The target is a Type I restriction enzyme R protein N-terminal domain-containing protein from bacteria.

Target sequence: MRATIFDPVRRKRVALTPEEDVRQQLIKMLSQERGYPLALMTCEFSIILNGRSFRGDLVIHSREGMPVMIAECKAPYIKLTRETFDQILTYNASLGVKHILLTNGRDTYFASLNVESGKFEYKSEIPDYNELSQK

Starting antibody Fv, numbered sequentially along each chain: VH: EVQLVQSGAEVKKPGASVKVSCKASGYTFTGFIIHWVRQAPGQGLEWIGYIDPRSGGTTYARKFQGRVTMTADTSTSTVYMELSSLRSEDTAVYYCARKKRQLTRALGYWGQGTLVTVSS VL: DVQVTQSPSSLSASVGDRVTITCRSSQSLEDIVGMNPLSWYLHKPGKAPQLLIYEASNRASGVPDRFSGSGSGTDFTLTISSLQPEDFATYYCQQSVSTPWTFGQGTKVEIK

This is the structural model for those sequences.
């Protein structure tokens, strides 16, 4: 039997893969330490924009229901590179999502879209949820 | 409030082992890696290694490979650092520490320190 | 391994003086997104180390604004703009770009 973990976002037990373990640790940190409501998270969310289908690993919504942050989770043995992060930023910029997190559980990177410049800016901290929705 | 409370001072003879505990409270224990740092008298700070209490995974500085073992007990929210084959040079104050926040790549919470004295 | 080296090893200064301590790394500390995980700590005998600065220039919460950090790549500076009696301590820089995390040898600041 493969190990399982309870996923509070999907409200069911899911297979405990290395990537899923990273995702669940992120969900726990965001909800328990940064005030992110579980009810505003969605796993494996599909977004259709301009006729193109995009899939977010973990999506955080504003209280108004709009996707405001996408988190991409990788297994710990996957090396995170500048090229990979830039590709994720470019992809998500076309979706209009303002906040991007990339993690493999060892290294975590966070960027926010500067609306005036149109460019993502790397941040040294993940904001609390209430800071996330401020303009 | 985040707290890291360490076990009391120890006096050991050369060749013995010491096991220092670090009890965490005020946060989700498995959400943060615990680092160990020491300072010998008259010396600077020295990083020993860390343990991920979620997985039990460890990384040790090369100097301590083979002599240090770190473990975690999630039921008591406690991390242990055991140093074996003690020498007089291992006399130091031993600290456990963790990051302040997940992306803060610095040690913002520290235990009070545990003096380990190795004397013949 | 990445090494960091502080200068000076010790200094004497009077209350009110501006104090500057430098930290040089054996290789660039810049990570894949251009940030520099270089931290500064204050350490007094009998007390745990206290984080002052992280990410080269960010002041930790509760740290007085007379403490500032600057630099990037291989060269970093901690500045105390007006030394106070409680600032008598040993200061350490520390890199966290890669394991093993390493500390500088320390700079002891003594008040005249």
């Amino acid at each position: 039997m493969r190990a399982t973990i309870f996923d509070p976002v999907r409200r069911k037990r899911v297979a405990l893969t290395p990537e899923e373990d990273v995702r669940q640790q992120l969900i726990k940190m965001l909800s328990q330490e940064r005030g992110y409501p579980l009810a505003l998270m969605t796993c494996e969310f599909s977004i259709i924009l301009n006729g193109r289908s995009f899939r977010g690993d973990l999506v955080i919504h504003s209280r108004e229901g709009m996707p405001v942050m996408i988190a991409e989770c990788k297994a710990p043995y996957i090396k995170l590179t500048r090229e990979t992060f830039d590709q994720i930023l470019t992809y998500n910029a076309s979706l209009g999502v303002k906040h991007i997190l990339l993690t493999n559980g060892r290294d975590t990177y966070f960027a926010s879209l500067n609306v005036e410049s149109g460019k993502f800016e790397y941040k040294s901290e993940i904001p609390d949820y209430n800071e996330l929705s401020q303009k | 409030e985040v707290q890291l409370v360490q076990s009391g001072a120890e006096v050991k003879k050369p060749g013995a082992s010491v096991k220092v505990s670090c009890k965490a409270s005020g946060y989700t224990f498995t959400g943060f890696i615990i680092h160990w740092v020491r300072q010998a008298p008259g010396q600077g700070l020295e990083w020993i290694g860390y343990i991920d209490p979620r997985s039990g995974g460890t990384t040790y500085a090369r100097k301590f490979q083979g002599r240090v073992t770190m473990t975690a007990d999630t039921s008591t929210s406690t991390v242990y650092m055991e140093l074996s084959s003690l020498r007089s040079e291992d006399t130091a104050v031993y600290y456990c520490a963790r990051k302040k926040r997940q992306l803060t790549r610095a040690l913002g919470y520290w235990g009070q320190g545990t003096l380990v004295t190795v004397s013949s | 391994d990445v090494q960091v080296t502080q200068s000076p090893s010790s200094l004497s200064a009077s209350v009110g003086d501006r104090v500057t301590i430098t930290c040089r790394s054996s290789q660039s500390l810049e990570d894949i997104v251009g940030m520099n995980p270089l931290s500064w700590y204050l350490h007094k005998p009998g007390k745990a180390p206290q984080l002052l600065i992280y990410e080269a220039s960010n002041r930790a919460s509760g740290v007085p604004d007379r403490f500032s950090g600057s630099g990037s790549g291989t060269d970093f500076t901690l500045t105390i703009s007006s030394l106070q009696p409680e600032d008598f301590a040993t200061y350490y820089c520390q890199q966290s770009v890669s394991t093993p995390w390493t500390f500088g040898q320390g700079t002891k600041v003594e008040i005249k």

Every structure and binding outcome here comes from computation, and nothing was measured.

## Step 1: heavy Y27K and light I32Y

Heavy Y27K with light I32Y was predicted to diminish binding sharply relative to the start, which remained the current lead. Light Ile32, in CDR-L1, had nestled against target Leu80, Thr81, Arg82 and Tyr109, with a backbone hydrogen bond to Arg82. Heavy Tyr27, in CDR-H1, had no consistent contact. A tyrosine may have crowded the light-chain site, but the variant could not be placed reliably, and either edit could be responsible.

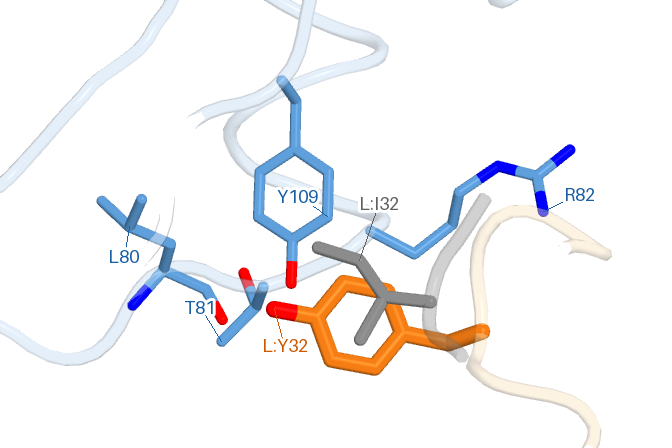
Light I32Y laid onto the earlier pose, with the old side chain gray, the new one orange, and target Leu80, Thr81, Arg82 and Tyr109 blue. These views use one predicted model apiece and draw its polar contacts as dashes; the text goes by what most predictions agree on, which may be fewer bonds.

## Step 2: light V33W/E55S

The light V33W/E55S pair was predicted to diminish binding. Light Val33 had rested against three target aromatics, Phe85, Tyr109 and Tyr122, while light Glu55 in CDR-L2 grazed target Ser124. Tryptophan may be too bulky for the valine's place, though with two edits and no dependable model of the complex, that is only an inference.

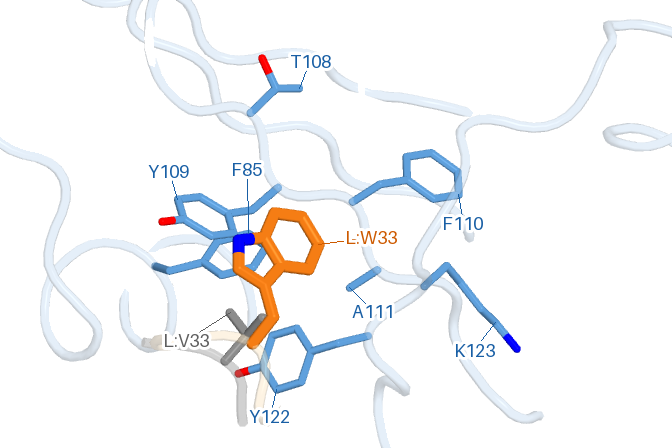
Light V33W overlaid on the earlier pose, near target Phe85, Tyr109 and Tyr122.

## Step 3: heavy R54K and light V33S

Predicted binding diminished greatly with heavy R54K and light V33S. Heavy Arg54, in CDR-H2, had formed a salt bridge with target Asp21 and leaned on Gln25. Lysine kept the charge but changed the reach and hydrogen-bonding geometry, while serine removed the nonpolar surface that light Val33 offered the target's aromatics. No clear binding arrangement emerged.

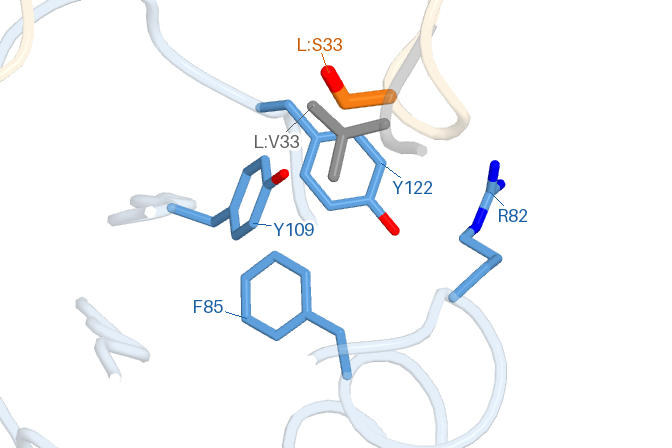
Light V33S superimposed on the earlier pose, with target Arg82, Phe85, Tyr109 and Tyr122.

## Step 4: light V33S

On its own, light V33S was predicted to diminish binding. The variant's placement was uncertain, but a small polar side chain is probably a poor partner for target Phe85, Tyr109 and Tyr122. The loss was smaller than in step 3, suggesting that heavy R54K had added a cost there.

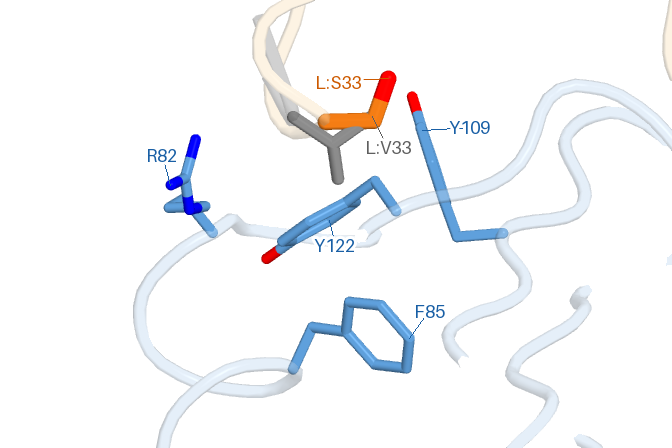
Light V33S beside target Arg82, Phe85, Tyr109 and Tyr122.

## Step 5: heavy L103F and light I32G

Combining heavy L103F with light I32G was predicted to diminish binding severely. Heavy Leu103, in CDR-H3, had fitted against target Thr108, Ser124, Glu125 and Ile126. Phenylalanine put a rigid ring there, while glycine stripped away the light-chain side chain beside target Leu80 and Tyr109. Both patches may have suffered, as no convincing complex formed in the model.

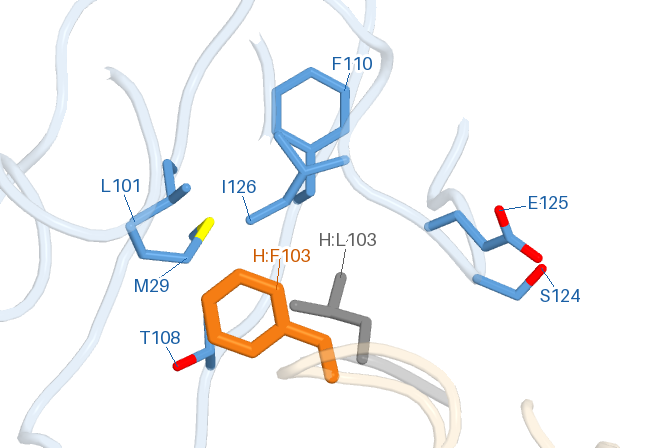
Heavy L103F laid onto the earlier pose, among target Thr108, Phe110, Ser124, Glu125 and Ile126.

## Step 6: heavy I33E/T104P

Heavy I33E/T104P was predicted to boost binding, and it became the current lead. In CDR-H1, heavy Ile33 had lacked a steady contact, whereas Glu33 brushed target Gly105 and Arg106. In CDR-H3, heavy Thr104 had only skimmed target Ser124 and Glu125, whereas Pro104 sat against Glu125.

Proline may have stiffened the loop, and glutamate may have suited the nearby positive charge, but their effects were not separated. Meanwhile, heavy Arg101 stopped pressing on target Arg34, and light Asn58 lost its hydrogen bond to target Ser124.

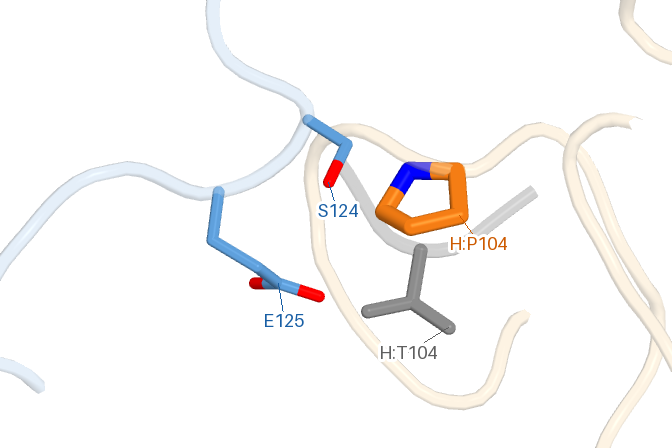
Heavy T104P next to target Ser124 and Glu125.

## Step 7: heavy Y50N

Heavy Y50N left predicted binding essentially unchanged and was not kept. Heavy Tyr50, in CDR-H2, had made a glancing contact with target Arg106 that asparagine gave up. Elsewhere, heavy Leu103 reached target Phe110, heavy Pro104 met target Ser124, and light Asn58 regained its hydrogen bond. These added contacts brought no net benefit.

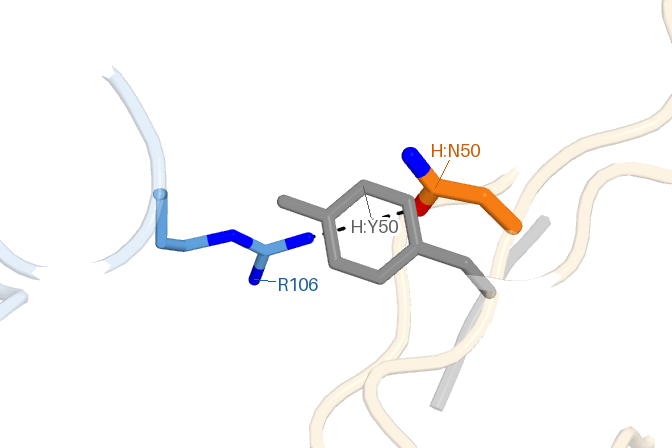
Heavy Y50N near target Arg106.

## Step 8: heavy T30H and light D31R

With heavy T30H and light D31R, binding was predicted to diminish steeply. Both original residues were marginal contacts: heavy Thr30 grazed target Gln25 and Lys28, and light Asp31 grazed target Tyr109. Such faint contacts do not explain so large a loss, and the variant gave no trustworthy structure to inspect.

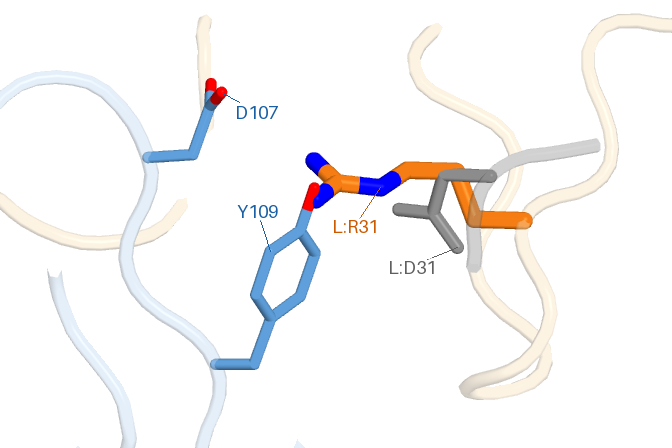
Light D31R overlaid on the earlier pose, beside target Asp107 and Tyr109.

## Step 9: heavy E33P and light V33S

Heavy E33P plus light V33S was predicted to diminish binding greatly. Proline replaced the glutamate near target Gly105 and Arg106, and serine again replaced the valine at the aromatic patch. No settled pose resulted. Proline's backbone constraint may have compounded the cost already seen for serine.

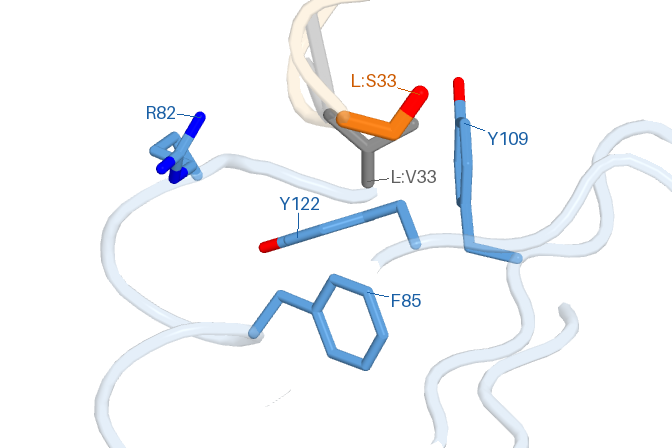
Light V33S with target Arg82, Phe85, Tyr109 and Tyr122.

## Step 10: heavy T30E and light I32V

Predicted binding fell sharply with heavy T30E and light I32V. Glutamate introduced a charge near target Gln25 and Lys28, while valine trimmed one carbon from the side chain lying against target Leu80, Thr81, Arg82 and Tyr109. That site may need isoleucine's full length, but the binding geometry was unresolved and the heavy edit could also be to blame.

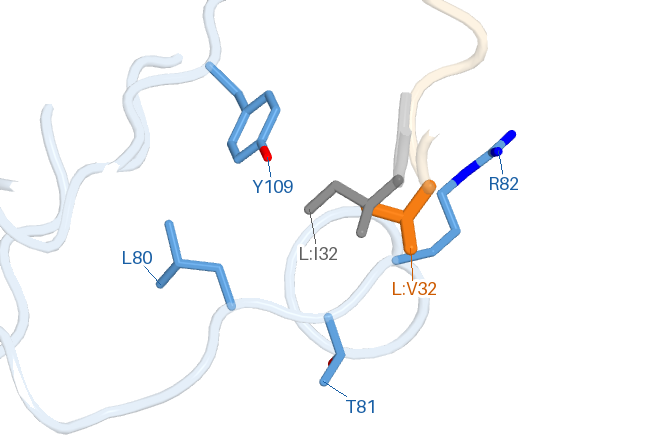
Light I32V superimposed on the earlier pose, against target Leu80, Thr81, Arg82 and Tyr109.

## Step 11: heavy R101Y/L103D

The CDR-H3 pair heavy R101Y/L103D was predicted to diminish binding by a wide margin. Heavy Arg101 had formed a salt bridge with target Glu125, despite lying near the like charge of target Arg34. Tyrosine could not keep that bridge, and aspartate replaced nonpolar heavy Leu103 right beside Glu125. Repulsion between the two acids is plausible, although no reliable pose was available to show it.

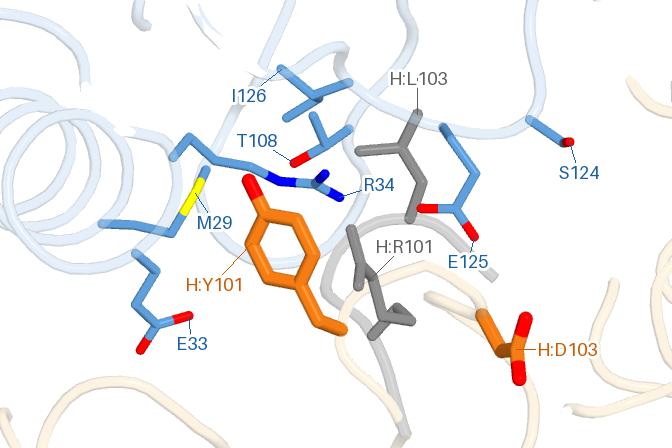
Heavy R101Y/L103D laid onto the earlier pose, with target Arg34, Thr108, Glu125 and Ile126.

## Step 12: heavy R54H/R101K

A boost in binding was predicted for heavy R54H/R101K, and both edits joined the current lead. Heavy His54 exchanged the arginine's salt bridge to target Asp21 for a hydrogen bond, still resting against Asp21 and Gln25. Heavy Lys101 stayed against target Glu125, without the salt bridge but also without the close approach to target Arg34.

Heavy Thr28 gained hydrogen bonds to target Glu33 and contact with Lys28, while heavy Pro104 slipped off target Glu125. Relief of charge repulsion may have helped, though neither edit can claim the gain alone.

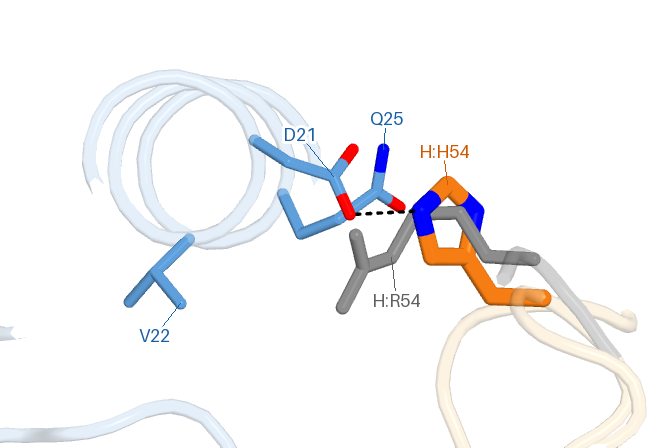
Heavy R54H beside target Asp21, Val22 and Gln25.

## Step 13: heavy L103I and light Y54F

Heavy L103I with light Y54F was predicted to diminish binding drastically. Isoleucine moved the branch point of the side chain that fitted against target Thr108, Ser124, Glu125 and Ile126. Phenylalanine removed the hydroxyl from light Tyr54, a framework residue that had hydrogen-bonded to target Glu125 at the start but now only brushed Ser124. Either conservative change could have mattered, and the variant could not be positioned with confidence.

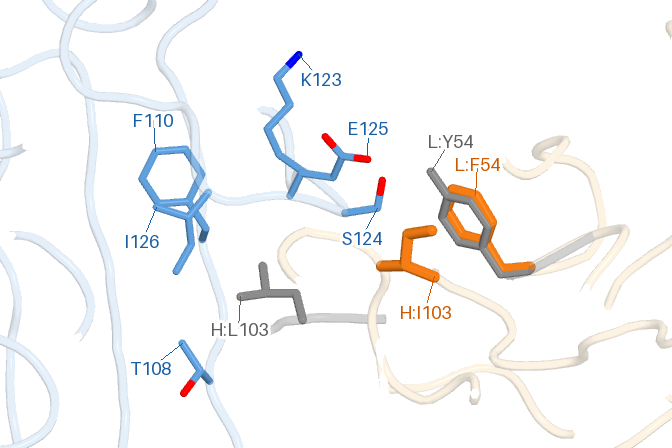
Heavy L103I and light Y54F overlaid on the earlier pose, near target Thr108, Ser124, Glu125 and Ile126.

## Step 14: light V33S

Tried alone on the current lead, light V33S was again predicted to diminish binding. This time the model was interpretable: light Ser33 still met target Tyr109 and Tyr122 but lost Phe85. This supports the idea that valine's branched, nonpolar side chain matters because it reaches all three rings.

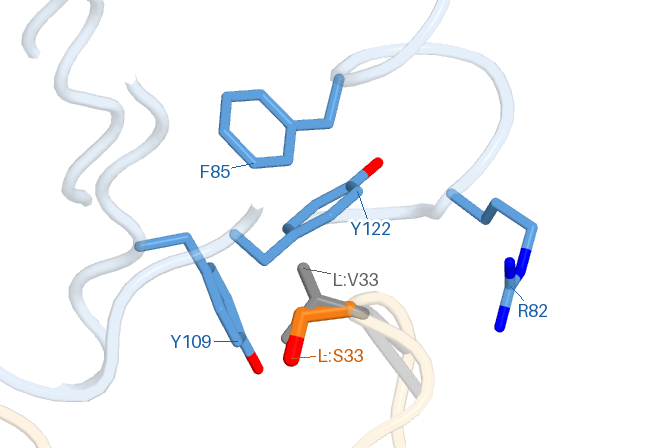
Light V33S among target Arg82, Phe85, Tyr109 and Tyr122.

## Step 15: light P37R

Light P37R was predicted to boost binding and was carried into the current lead. Light Pro37, in CDR-L1, had made no lasting contact, and Arg37 only just reached target Tyr109. Heavy Thr28 lost its packing against target Lys28, as did light Met35 against target Lys123. The contacts do not account for the gain, though replacing proline may have let the loop settle differently.

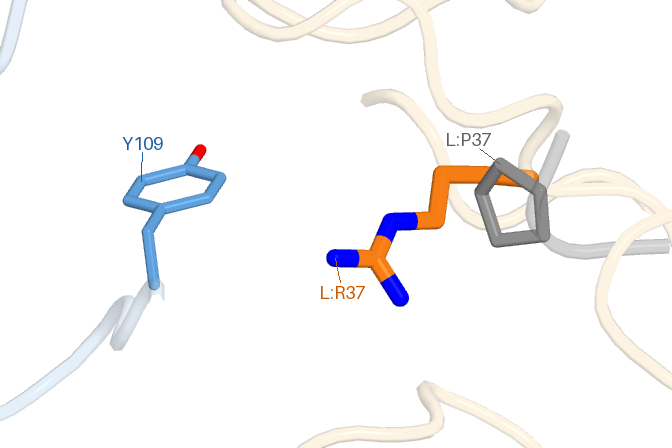
Light P37R near target Tyr109.

## Step 16: heavy T30V and light G34M

Together, heavy T30V and light G34M were predicted to diminish binding strongly. Heavy Thr30 had skimmed target Gln25 and Lys28, and light Gly34 had skimmed target Arg82. Glycine may permit a backbone turn that positions light Ile32 and Val33, but the edits were not separated and the modelled complex was too uncertain to tell.

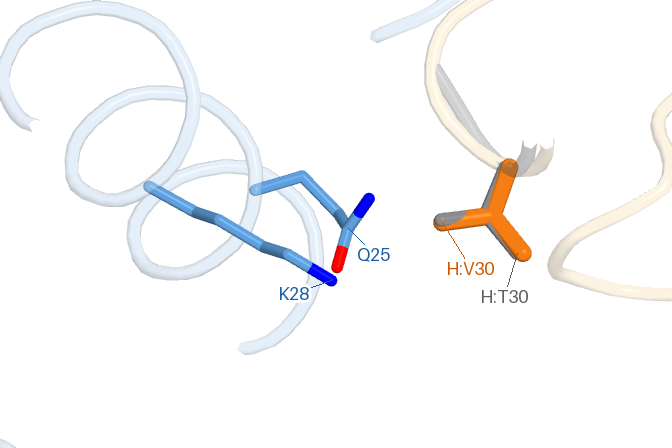
Heavy T30V laid onto the earlier pose, beside target Gln25 and Lys28.

## Step 17: heavy K101R/L103M

Predicted binding held about level with heavy K101R/L103M, so the current lead stayed. Heavy Met103 kept leucine's packing partners and added target Tyr109 and Phe110, but lost a backbone hydrogen bond to Glu125. Heavy Arg101 brought its charge back against target Arg34, and heavy Thr28 regained target Lys28. Broader packing and renewed repulsion may have cancelled out.

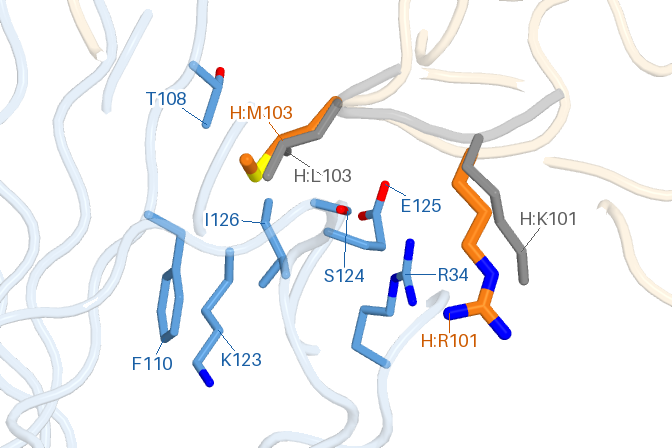
Heavy K101R/L103M with target Arg34, Thr108, Phe110, Glu125 and Ile126.

## The top-ranked design

The best design came from step 15, carrying heavy I33E/R54H/R101K/T104P and light P37R. Together these edits were predicted to boost binding greatly over the start, with a confidently modelled interface.

Final sequence: VH: EVQLVQSGAEVKKPGASVKVSCKASGYTFTGFEIHWVRQAPGQGLEWIGYIDPHSGGTTYARKFQGRVTMTADTSTSTVYMELSSLRSEDTAVYYCARKKKQLPRALGYWGQGTLVTVSS VL: DVQVTQSPSSLSASVGDRVTITCRSSQSLEDIVGMNRLSWYLHKPGKAPQLLIYEASNRASGVPDRFSGSGSGTDFTLTISSLQPEDFATYYCQQSVSTPWTFGQGTKVEIK

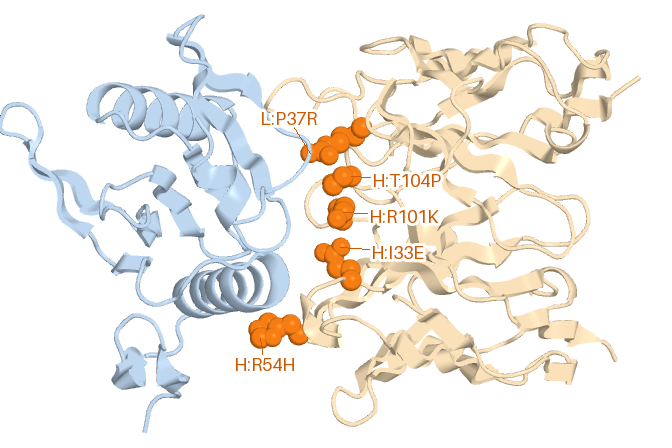
The whole final complex, with the target pale blue, the binder pale orange and the side chains that differ from the start as orange spheres.

## What this target wants from a binder

The predictions favored closely fitted nonpolar side chains at three positions: light Ile32 against target Leu80, Thr81, Arg82 and Tyr109; light Val33 against target Phe85, Tyr109 and Tyr122; and heavy Leu103 against target Thr108 and Ser124 through Ile126. Methionine was tolerated at heavy 103 in one paired edit.

Polar contacts surrounded these anchors. Heavy His54 hydrogen-bonded to target Asp21 and Gln25, heavy Thr28 to target Glu33, and light Glu55 and Asn58 to target Ser124. Heavy Gln102 and Leu103 made backbone hydrogen bonds to target Glu125, while heavy Arg105 formed a salt bridge with target Asp107. The favored combination also held lysine at heavy 101, clear of target Arg34, along with heavy Glu33, heavy Pro104 and light Arg37.

The clearest thing to avoid was serine at light 33, which diminished predicted binding by itself. With less certainty, because the edits came in pairs, the predictions disfavored tryptophan there, replacing light Ile32, and phenylalanine, isoleucine or aspartate at heavy 103. Every variant that changed heavy Thr30 alongside a CDR-L1 residue also fared much worse, so even a faint contact was no assurance that a position was free to change.